Antibody variants against a flavodoxin-like fold protein

The binder, an antibody Fv, covers a surface made of a helix, the loop and strand that follow it, and parts of the neighbouring helices. This surface belongs to a flavodoxin-like fold domain-containing protein from Pseudomonadota. All structures and binding effects described here are predictions, not measurements.

Target sequence: MTKTLVIVAHPDLENSRINAAWIDALSGLPGVTVHDLYEKYPSRVFDVEFEQGLVDEHDRIVLQFPFQWYSCPPLLKQWLDEVFTSGWAYGPNGHALEGRTLAIAVSTWSREADYQRDSRYGRSIEDLTSPFEVTALRVGMRYQPGFFLHSSGDYSDSELSENARQYQQFILEPY

Starting design: VH: QVQLQESGPGLVKPSETLSLTCTVSGFSISDDNWHWVRQAPGKGLEWLGVILFDGTTLYNTPFTSRLTISVDTSKNQFSLKLSSVTAADTAVYYCARFSVRGPDHWGQGTLVTVSS VL: EIVLTQSPDFQSVTPKEKVTITCRASQSVSINLHWYQQKPDQSPKLLIKHASFLLSGIPSRFSGSGSGTDFTLTINSLEAEDAATYYCQQTWDYPITFGQGTKLEIK

Modelled complex:
Amino acid sequence: MTKTLVIVAHPDLENSRINAAWIDALSGLPGVTVHDLYEKYPSRVFDVEFEQGLVDEHDRIVLQFPFQWYSCPPLLKQWLDEVFTSGWAYGPNGHALEGRTLAIAVSTWSREADYQRDSRYGRSIEDLTSPFEVTALRVGMRYQPGFFLHSSGDYSDSELSENARQYQQFILEPY
Amino acid sequence: QVQLQESGPGLVKPSETLSLTCTVSGFSISDDNWHWVRQAPGKGLEWLGVILFDGTTLYNTPFTSRLTISVDTSKNQFSLKLSSVTAADTAVYYCARFSVRGPDHWGQGTLVTVSS
Amino acid sequence: EIVLTQSPDFQSVTPKEKVTITCRASQSVSINLHWYQQKPDQSPKLLIKHASFLLSGIPSRFSGSGSGTDFTLTINSLEAEDAATYYCQQTWDYPITFGQGTKLEIK
């Protein structure tokens, strides 16, 4: 069974309608580990050996976060910077991530239509999230197409429930 | 507030089918995954299976040939059927929702006795 | 199937003592190990999720630690209402399994 680690990075998760619904969809699923960075590390000082060990136990890593200024929240960036070390993730003898899968699950305030080359941002969501794809390539991971929910402030309860069901399928069906 | 309540017969004859229903209130059944757990008198907890959002079922190995879990979204209920029961199936049966961050929700449990 | 073995099976304890219950998994379960309390004639109650996350509303005298195969539930000044049976549960692999339980009684 594929083991999936969901790294949750949301600075205000209890008030996040989308990100909370995504986590709830994973309730009780064997082989799925939910790891909330903001909850675990209020001091923002990582236990790198523990984090690397946690990643080592999983086949697939999913980064779940709200889009903030066309990027991830700062603690997730810090996690990548500090956990993906030379000699472990890359460089001499840095093979720990080879063959694993990386994916992102991202909520955006703006509409899907705003993320087109001929519209508001002049960039697709894939363009704006390409640093994660390049990270995966650099460390020898396979990069799965991301899971996105746009217009995060403009969903009915039924639309959110359907999206959460799709999120569960995304998590359970590895790339 | 989310509440789960088991219902069904408390007595089932050997070789017949044990049938229980869990009624969910305060939450839409289509929004989560729903478990059955049992506990024989004086014994520990035994996970029976789960039905997921998408209707996928996963059963504990000894029960794969006898257990069916299903959902009725119109009644906001999910059900357990365990065929060919014996005295070994006498237990308190719980329906449950396991949470990732908040409290779990368990029914109060219903004792099912398998006896002639 | 992952077998969870708790220790001790039974313990008679004095109020205000520190109590330690262990759970050993037959293979690594990472941090996918959870702790439940069950009082007589009641449903199980979740105390700790993912080895160490204490649920809101659970008294701070409860704590959990461990990863991999060795886990500990600690009650750091036992209260009379803590007399119960405690179960560990793993959700790392199918089937979901529970430990055999640890019964705590007050002396």
């Amino acid at each position: 069974m594929t083991k999936t680690l969901v790294i949750v990075a949301h600075p205000d998760l209890e008030n996040s309608r989308i990100n909370a619904a995504w986590i709830d969809a994973l309730s009780g699923l064997p082989g799925v580990t939910v790891h909330d960075l903001y909850e675990k590390y209020p001091s923002r000082v990582f236990d790198v050996e523990f984090e690397q060990g946690l990643v080592d136990e999983h086949d697939r890593i999913v980064l779940q976060f709200p889009f903030q200024w066309y990027s991830c929240p700062p603690l997730l960036k810090q996690w990548l910077d500090e956990v993906f070390t030379s000699g472990w993730a890359y460089g001499p003898n840095g093979h720990a991530l080879e063959g694993r899968t990386l994916a992102i699950a991202v909520s955006t305030w703006s509409r899907e239509a705003d993320y087109q080359r001929d519209s508001r941002y002049g960039r697709s969501i894939e363009d704006l999230t390409s640093p994660f794809e390049v990270t995966a390539l650099r460390v020898g991971m396979r990069y799965q197409p991301g899971f996105f929910l746009h217009s995060s402030g403009d969903y009915s309860d039924s639309e959110l429930s359907e999206n959460a069901r799709q999120y569960q399928q995304f998590i359970l069906e590895p790339y | 507030q989310v509440q789960l309540q088991e219902s069904g017969p408390g007595l089932v004859k050997p070789s017949e089918t044990l049938s229980l229903t869990c009624t969910v209130s305060g939450f839409s059944i289509s929004d989560d995954n729903w478990h059955w757990v049992r506990q024989a008198p004086g014994k520990g907890l035994e996970w029976l299976g789960v039905i997921l959002f998408d209707g996928t079922t996963l059963y504990n190995t000894p029960f794969t040939s006898r257990l069916t879990i299903s959902v009725d979204t119109s009644k906001n209920q999910f059900s357990l059927k365990l065929s060919s029961v014996t005295a070994a199936d006498t237990a308190v049966y719980y329906c449950a929702r396991f949470s990732v961050r908040g409290p779990d929700h368990w029914g109060q449990g219903t004792l099912v006795t398998v006896s002639s | 199937e992952i077998v969870l073995t708790q220790s001790p099976d039974f313990q008679s304890v004095t109020p205000k003592e520190k109590v330690t219950i262990t759970c050993r998994a037959s293979q690594s379960v990472s941090i996918n190990l959870h702790w439940y309390q069950q009082k007589p004639d009641q449903s199980p109650k979740l105390l700790i999720k993912h080895a160490s996350f204490l649920l809101s509303g659970i008294p701070s005298r409860f704590s959990g630690s461990g990863s991999g195969t060795d886990f500990t539930l600690t009650i750091n000044s036992l209260e009379a209402e803590d007399a119960a049976t405690y179960y560990c549960q793993q959700t790392w692999d199918y089937p979901i399994t529970f430990g055999q339980g640890t019964k705590l009684e007050i002396k």

Numbering is sequential along each chain. Binder residues are marked heavy or light, and each variant is built on the template, the best design up to that point.

Problem: What does light D93F do in CDR-L3?

Solution: It underperforms in silico by a wide margin. Light Asp93 forms a salt bridge with target Lys3, and with phenylalanine the complex cannot be modelled reliably. A bulky, uncharged ring is probably a poor partner for that lysine.

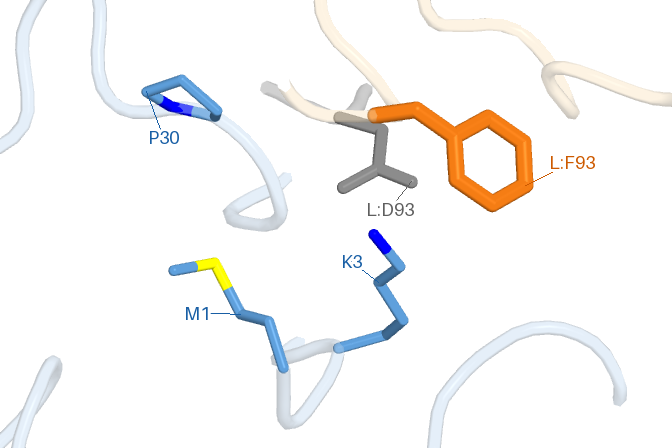
Light D93F beside target Met1, Lys3 and Pro30, with the old side chain gray, the new one orange and target residues blue. In every panel, a dashed line is a polar contact in that particular model; the text counts only contacts that most of the models share.

Problem: How does light S30E + S52T, spanning CDR-L1 and CDR-L2, fare?

Solution: The pair comes out far behind in the prediction, with no dependable binding arrangement. Light Ser30 hydrogen-bonds to target Glu57, while light Ser52 only grazes target Lys40. Repulsion between two glutamates is a plausible cause, although neither replacement is tested alone.

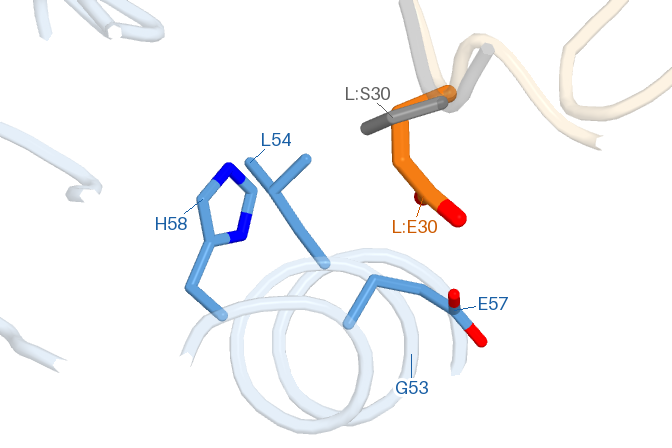
Light S30E near target Leu54, Glu57 and His58.

Problem: What follows from light S28N + N32D in CDR-L1?

Solution: This variant outperforms the template in silico and takes its place. Light Asn28 keeps the hydrogen bond to target Glu57, and light Asp32 still bonds to and rests against target Thr33. Elsewhere, framework residue light Lys49 gains a salt bridge with target Glu39. That may explain the advantage, but neither replacement can be credited separately.

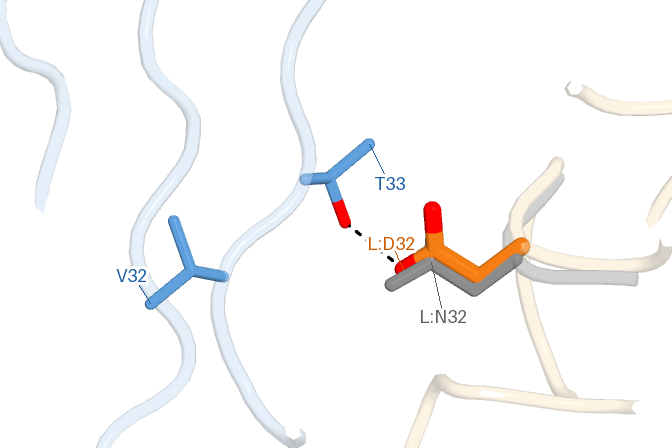
Light N32D beside target Val32 and Thr33.

Problem: Does heavy D54N in CDR-H2 make a difference?

Solution: It comes out behind in the prediction. Heavy Asp54 brushes target Gln168 and Gln169, and asparagine brushes only the latter. Such faint contacts do not explain the result.

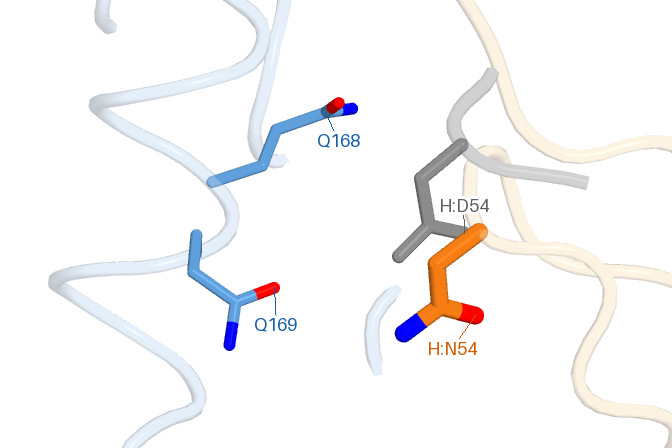
Heavy D54N near target Gln168 and Gln169.

Problem: What is the effect of light D32S in CDR-L1?

Solution: Serine underperforms in silico. It preserves the hydrogen bond to target Thr33 but no longer lies against that residue, and the bridge from light Lys49 to target Glu39 disappears. The hydrogen bond alone seems insufficient here.

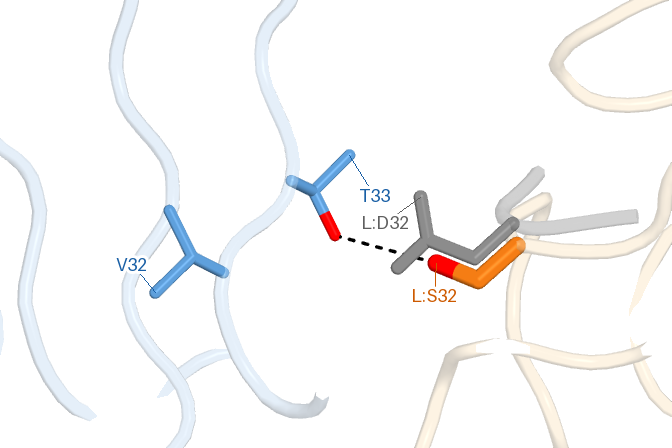
Light D32S beside target Val32 and Thr33.

Problem: How does heavy N33Y in CDR-H1 compare with the template?

Solution: The prediction puts it far behind. Heavy Asn33 hydrogen-bonds to the backbone of target Ala25 and Ser27 and also to target Gln168, linking two parts of the surface. With tyrosine, no trustworthy complex emerges, perhaps because the ring cannot fit where the small amide does.

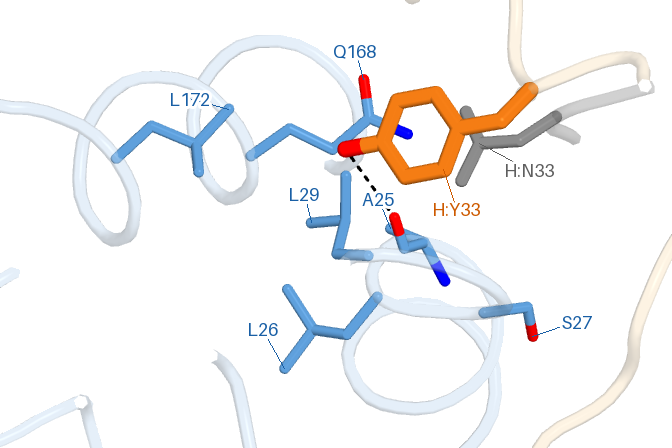
Heavy N33Y among target Ala25, Ser27, Leu29 and Gln168.

Problem: What happens with light D32A in CDR-L1?

Solution: The variant underperforms in silico. Alanine cannot make the side-chain hydrogen bond to target Thr33 and keeps no stable contact. Other contacts shift: heavy Arg101, for example, gains a salt bridge with target Asp36, while heavy His35 and Leu52 lose their packing against target Gly28 and Leu29. The gains apparently fail to cover the losses, and light Asp32 stays.

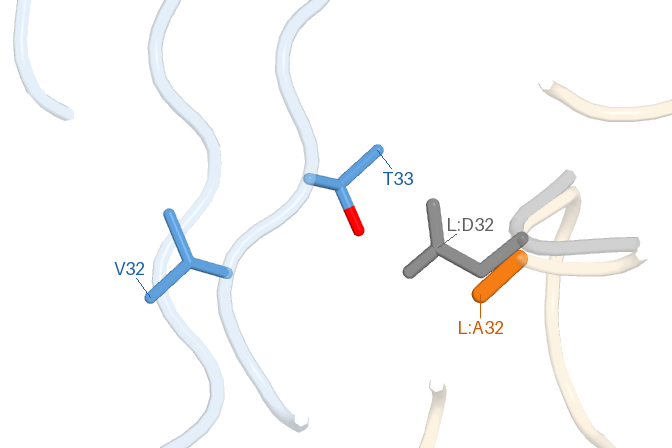
Light D32A beside target Val32 and Thr33.

Problem: Where does light Y94A in CDR-L3 rank?

Solution: It comes out far ahead in the prediction and becomes the template. Alanine sits against target Pro30 as tyrosine does, and heavy Leu58 now reaches that proline too. Removing the ring may let both chains settle around the target loop.

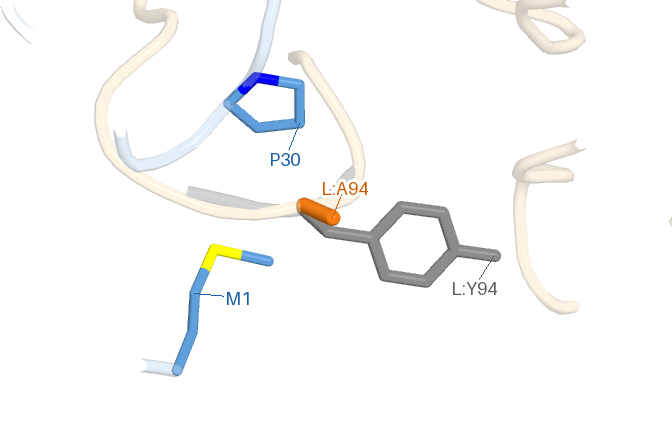
Light Y94A near target Met1 and Pro30.

Problem: What does heavy R101G do in CDR-H3?

Solution: Glycine underperforms heavily in silico. In this template, heavy Arg101 lies along target Leu13, Ala20 and Ile23 and forms a salt bridge with target Asp24. Glycine merely skims Ile23. The site appears to reward both the long aliphatic stem and the charged tip of arginine.

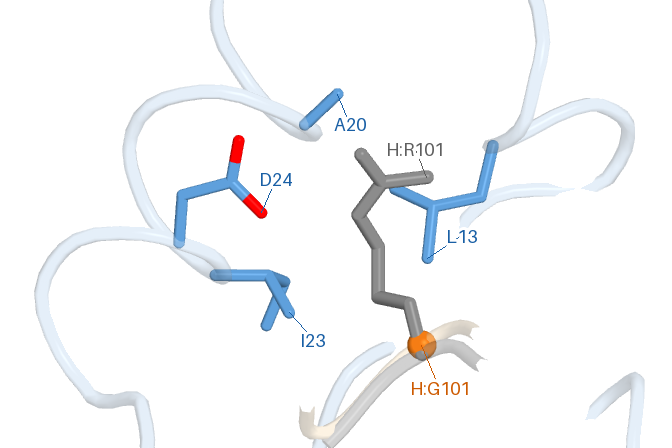
Heavy R101G with target Leu13, Ala20, Ile23 and Asp24.

Problem: How does heavy D54N fare on the template carrying light Ala94?

Solution: It comes out about level in the prediction and is not kept. Heavy Asp54 now leans on target Arg165, whereas asparagine instead hydrogen-bonds through its backbone to target Gln168. The effect of this replacement seems to depend on its surroundings, though it helps in neither template.

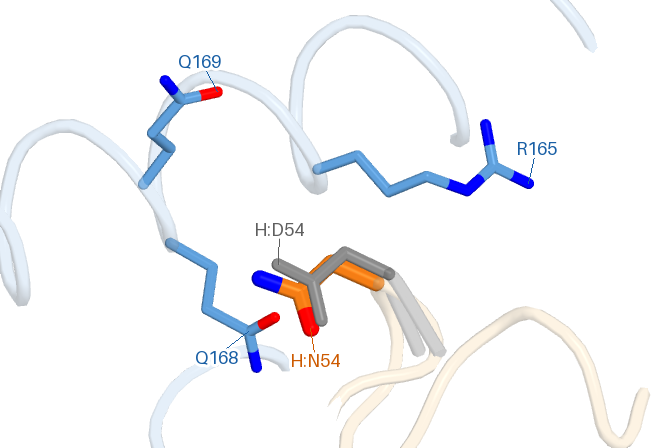
Heavy D54N near target Arg165, Gln168 and Gln169.

Problem: What results from heavy N33H + light F53T, in CDR-H1 and CDR-L2?

Solution: Together they underperform in silico. Heavy His33 keeps the hydrogen bonds to target Ala25 and Gln168 but only packs against Ser27. Light Thr53 hardly reaches target Glu39, on which the phenylalanine rests. Light Ser52 gains a hydrogen bond to target Lys40, but heavy His35 and Phe98 lose contact with target Gly28, and Phe98 loses its backbone bond to target Ser27. A looser fit on the loop may be responsible, although the two replacements cannot be separated.

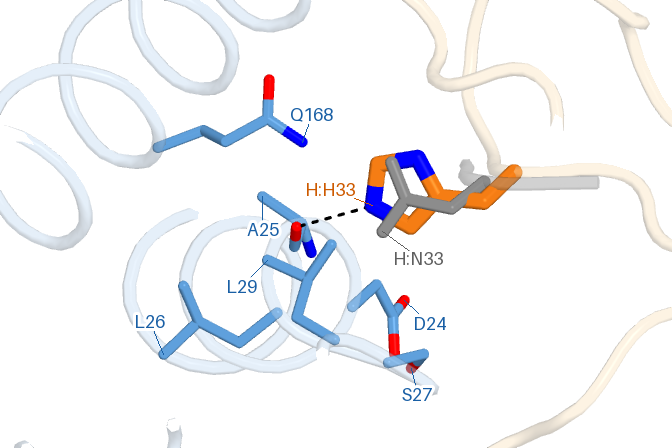
Heavy N33H among target Ala25, Ser27 and Gln168.

Problem: How does heavy F53D + light H50Y, in CDR-H2 and CDR-L2, compare?

Solution: The variant roughly ties in silico, leaving the template unchanged. Heavy Phe53 covers target Ala25, Ala164, Arg165 and Gln168. Aspartate gives up both alanines, still touches Arg165 and hydrogen-bonds to Gln168. Meanwhile, light Tyr50 packs against target Thr33 and Val34 and bonds to the Val34 backbone, where histidine makes only glancing contact. A loss at one site may offset a gain at the other.

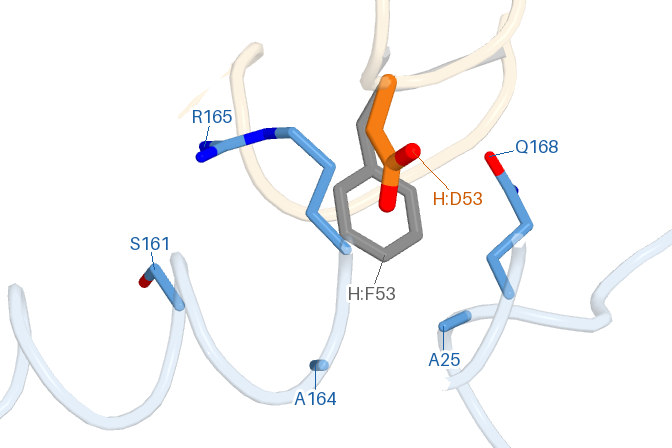
Heavy F53D facing target Ala25, Ala164, Arg165 and Gln168.

Problem: What is the effect of heavy F53L in CDR-H2?

Solution: Leucine comes out ahead in the prediction and is carried forward. It covers the same four target residues as phenylalanine and adds a backbone hydrogen bond to target Gln168. The backbone bond to target Ser27 passes from heavy Phe98 to heavy Val100, and heavy Asp32 ends up near the like-charged target Asp24. A smaller hydrophobic side chain may fit between the helices well enough to outweigh that repulsion.

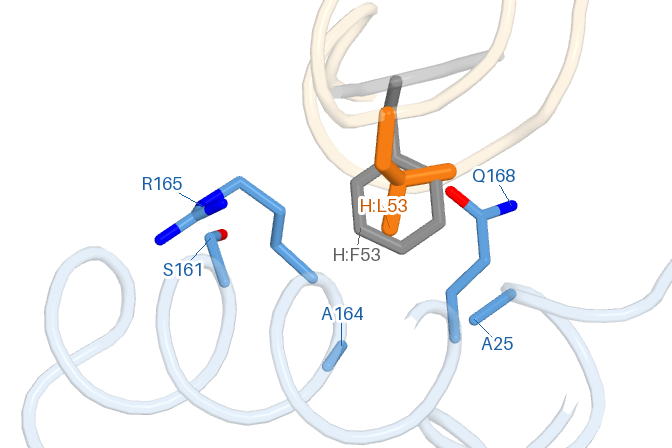
Heavy F53L facing target Ala25, Ala164, Arg165 and Gln168.

Problem: What happens with light A94G in CDR-L3?

Solution: The prediction is about even, so alanine stays. Light Ala94 rests on target Pro30, while glycine only brushes target Met1 and Pro30. This suggests that the absence of bulk matters more here than the methyl group's own contact.

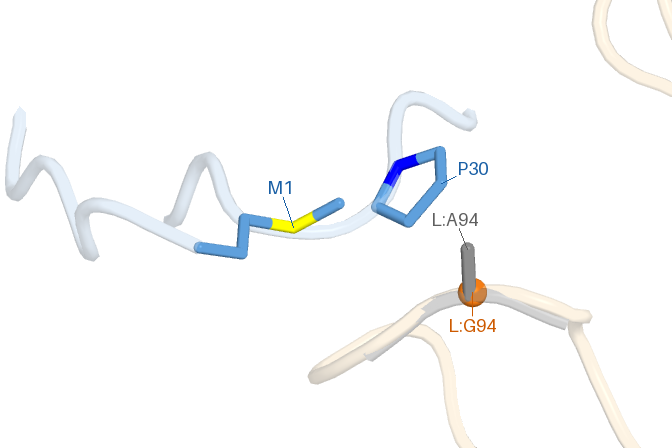
Light A94G near target Met1 and Pro30.

Problem: Where does light F53K + I96S, in CDR-L2 and CDR-L3, rank?

Solution: It falls behind the template in the prediction. Light Lys53 keeps the packing against target Glu39 and adds a salt bridge, but light Ser96 loses the isoleucine's hold on target Pro30. Among other shifts, heavy Asp32 leaves target Asp24 and bonds to target Ser27, while heavy Asn33 and Leu52 lose packing against target Leu29 and Gln168. Lost nonpolar contact may outweigh the new polar bonds, but neither replacement is isolated.

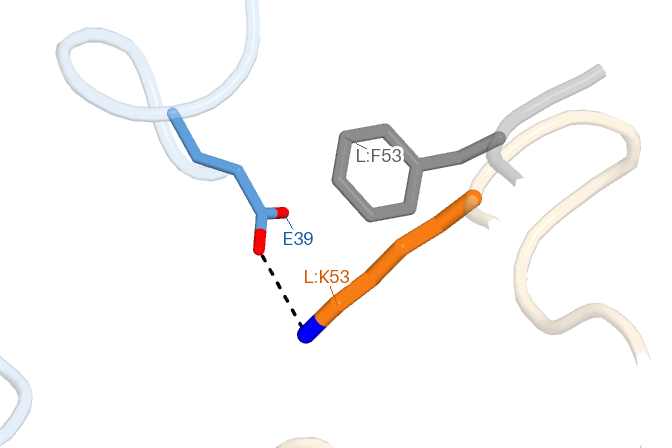
Light F53K beside target Glu39.

Problem: What follows from heavy N33F + R101Q, in CDR-H1 and CDR-H3?

Solution: This pair underperforms greatly in silico. Heavy Phe33 lies against target Ala25, Leu26, Ser27 and Leu29 but makes none of the asparagine's hydrogen bonds. Heavy Gln101 loses the salt bridge with target Asp24 and the packing against target Ala20 and Ile23, leaving only marginal contacts. Both losses probably contribute, since single replacements at each position also fall far behind.

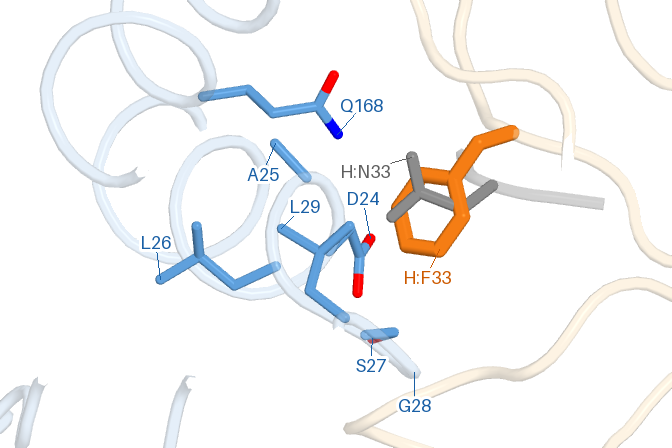
Heavy N33F among target Ala25, Leu26, Ser27, Leu29 and Gln168.

The best design overall carries light S28N + N32D + Y94A and heavy F53L. It comes out far ahead of the starting design in the prediction, and its interface is modelled with confidence.

Final design: VH: QVQLQESGPGLVKPSETLSLTCTVSGFSISDDNWHWVRQAPGKGLEWLGVILLDGTTLYNTPFTSRLTISVDTSKNQFSLKLSSVTAADTAVYYCARFSVRGPDHWGQGTLVTVSS VL: EIVLTQSPDFQSVTPKEKVTITCRASQNVSIDLHWYQQKPDQSPKLLIKHASFLLSGIPSRFSGSGSGTDFTLTINSLEAEDAATYYCQQTWDAPITFGQGTKLEIK

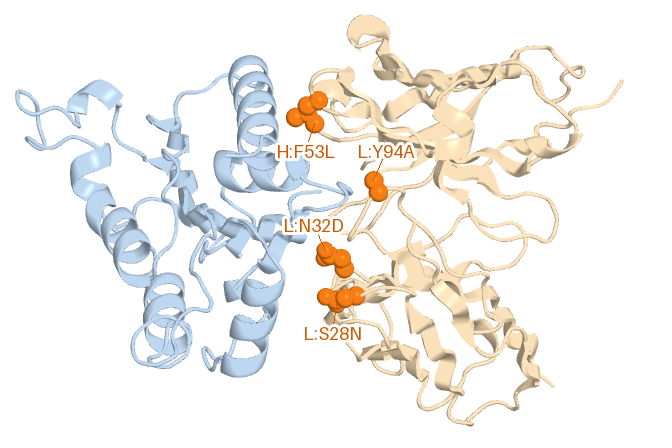
The whole final complex, with the target pale blue, the binder pale orange and side chains that differ from the start as orange spheres.

Against this target, the predictions favor a few well-matched polar anchors. These are a compact amide at heavy 33 for the target backbone and Gln168, arginine at heavy 101 for target Asp24 and its nonpolar neighbours, aspartate at light 93 for target Lys3, and aspartate rather than serine or alanine at light 32 for target Thr33. Neutral hydrogen-bond donors at light 28 and 30 face target Glu57 in the best design.

For packing, the predictions favor modest size: leucine at heavy 53 between the target helices, and alanine or glycine at light 94 beside target Pro30. Isoleucine at light 96 also seems worth keeping, though that evidence comes from a paired replacement. The things to avoid are aromatic rings at heavy 33, light 93 and light 94, a shorter uncharged residue at heavy 101, and probably a negative charge at light 30 next to target Glu57.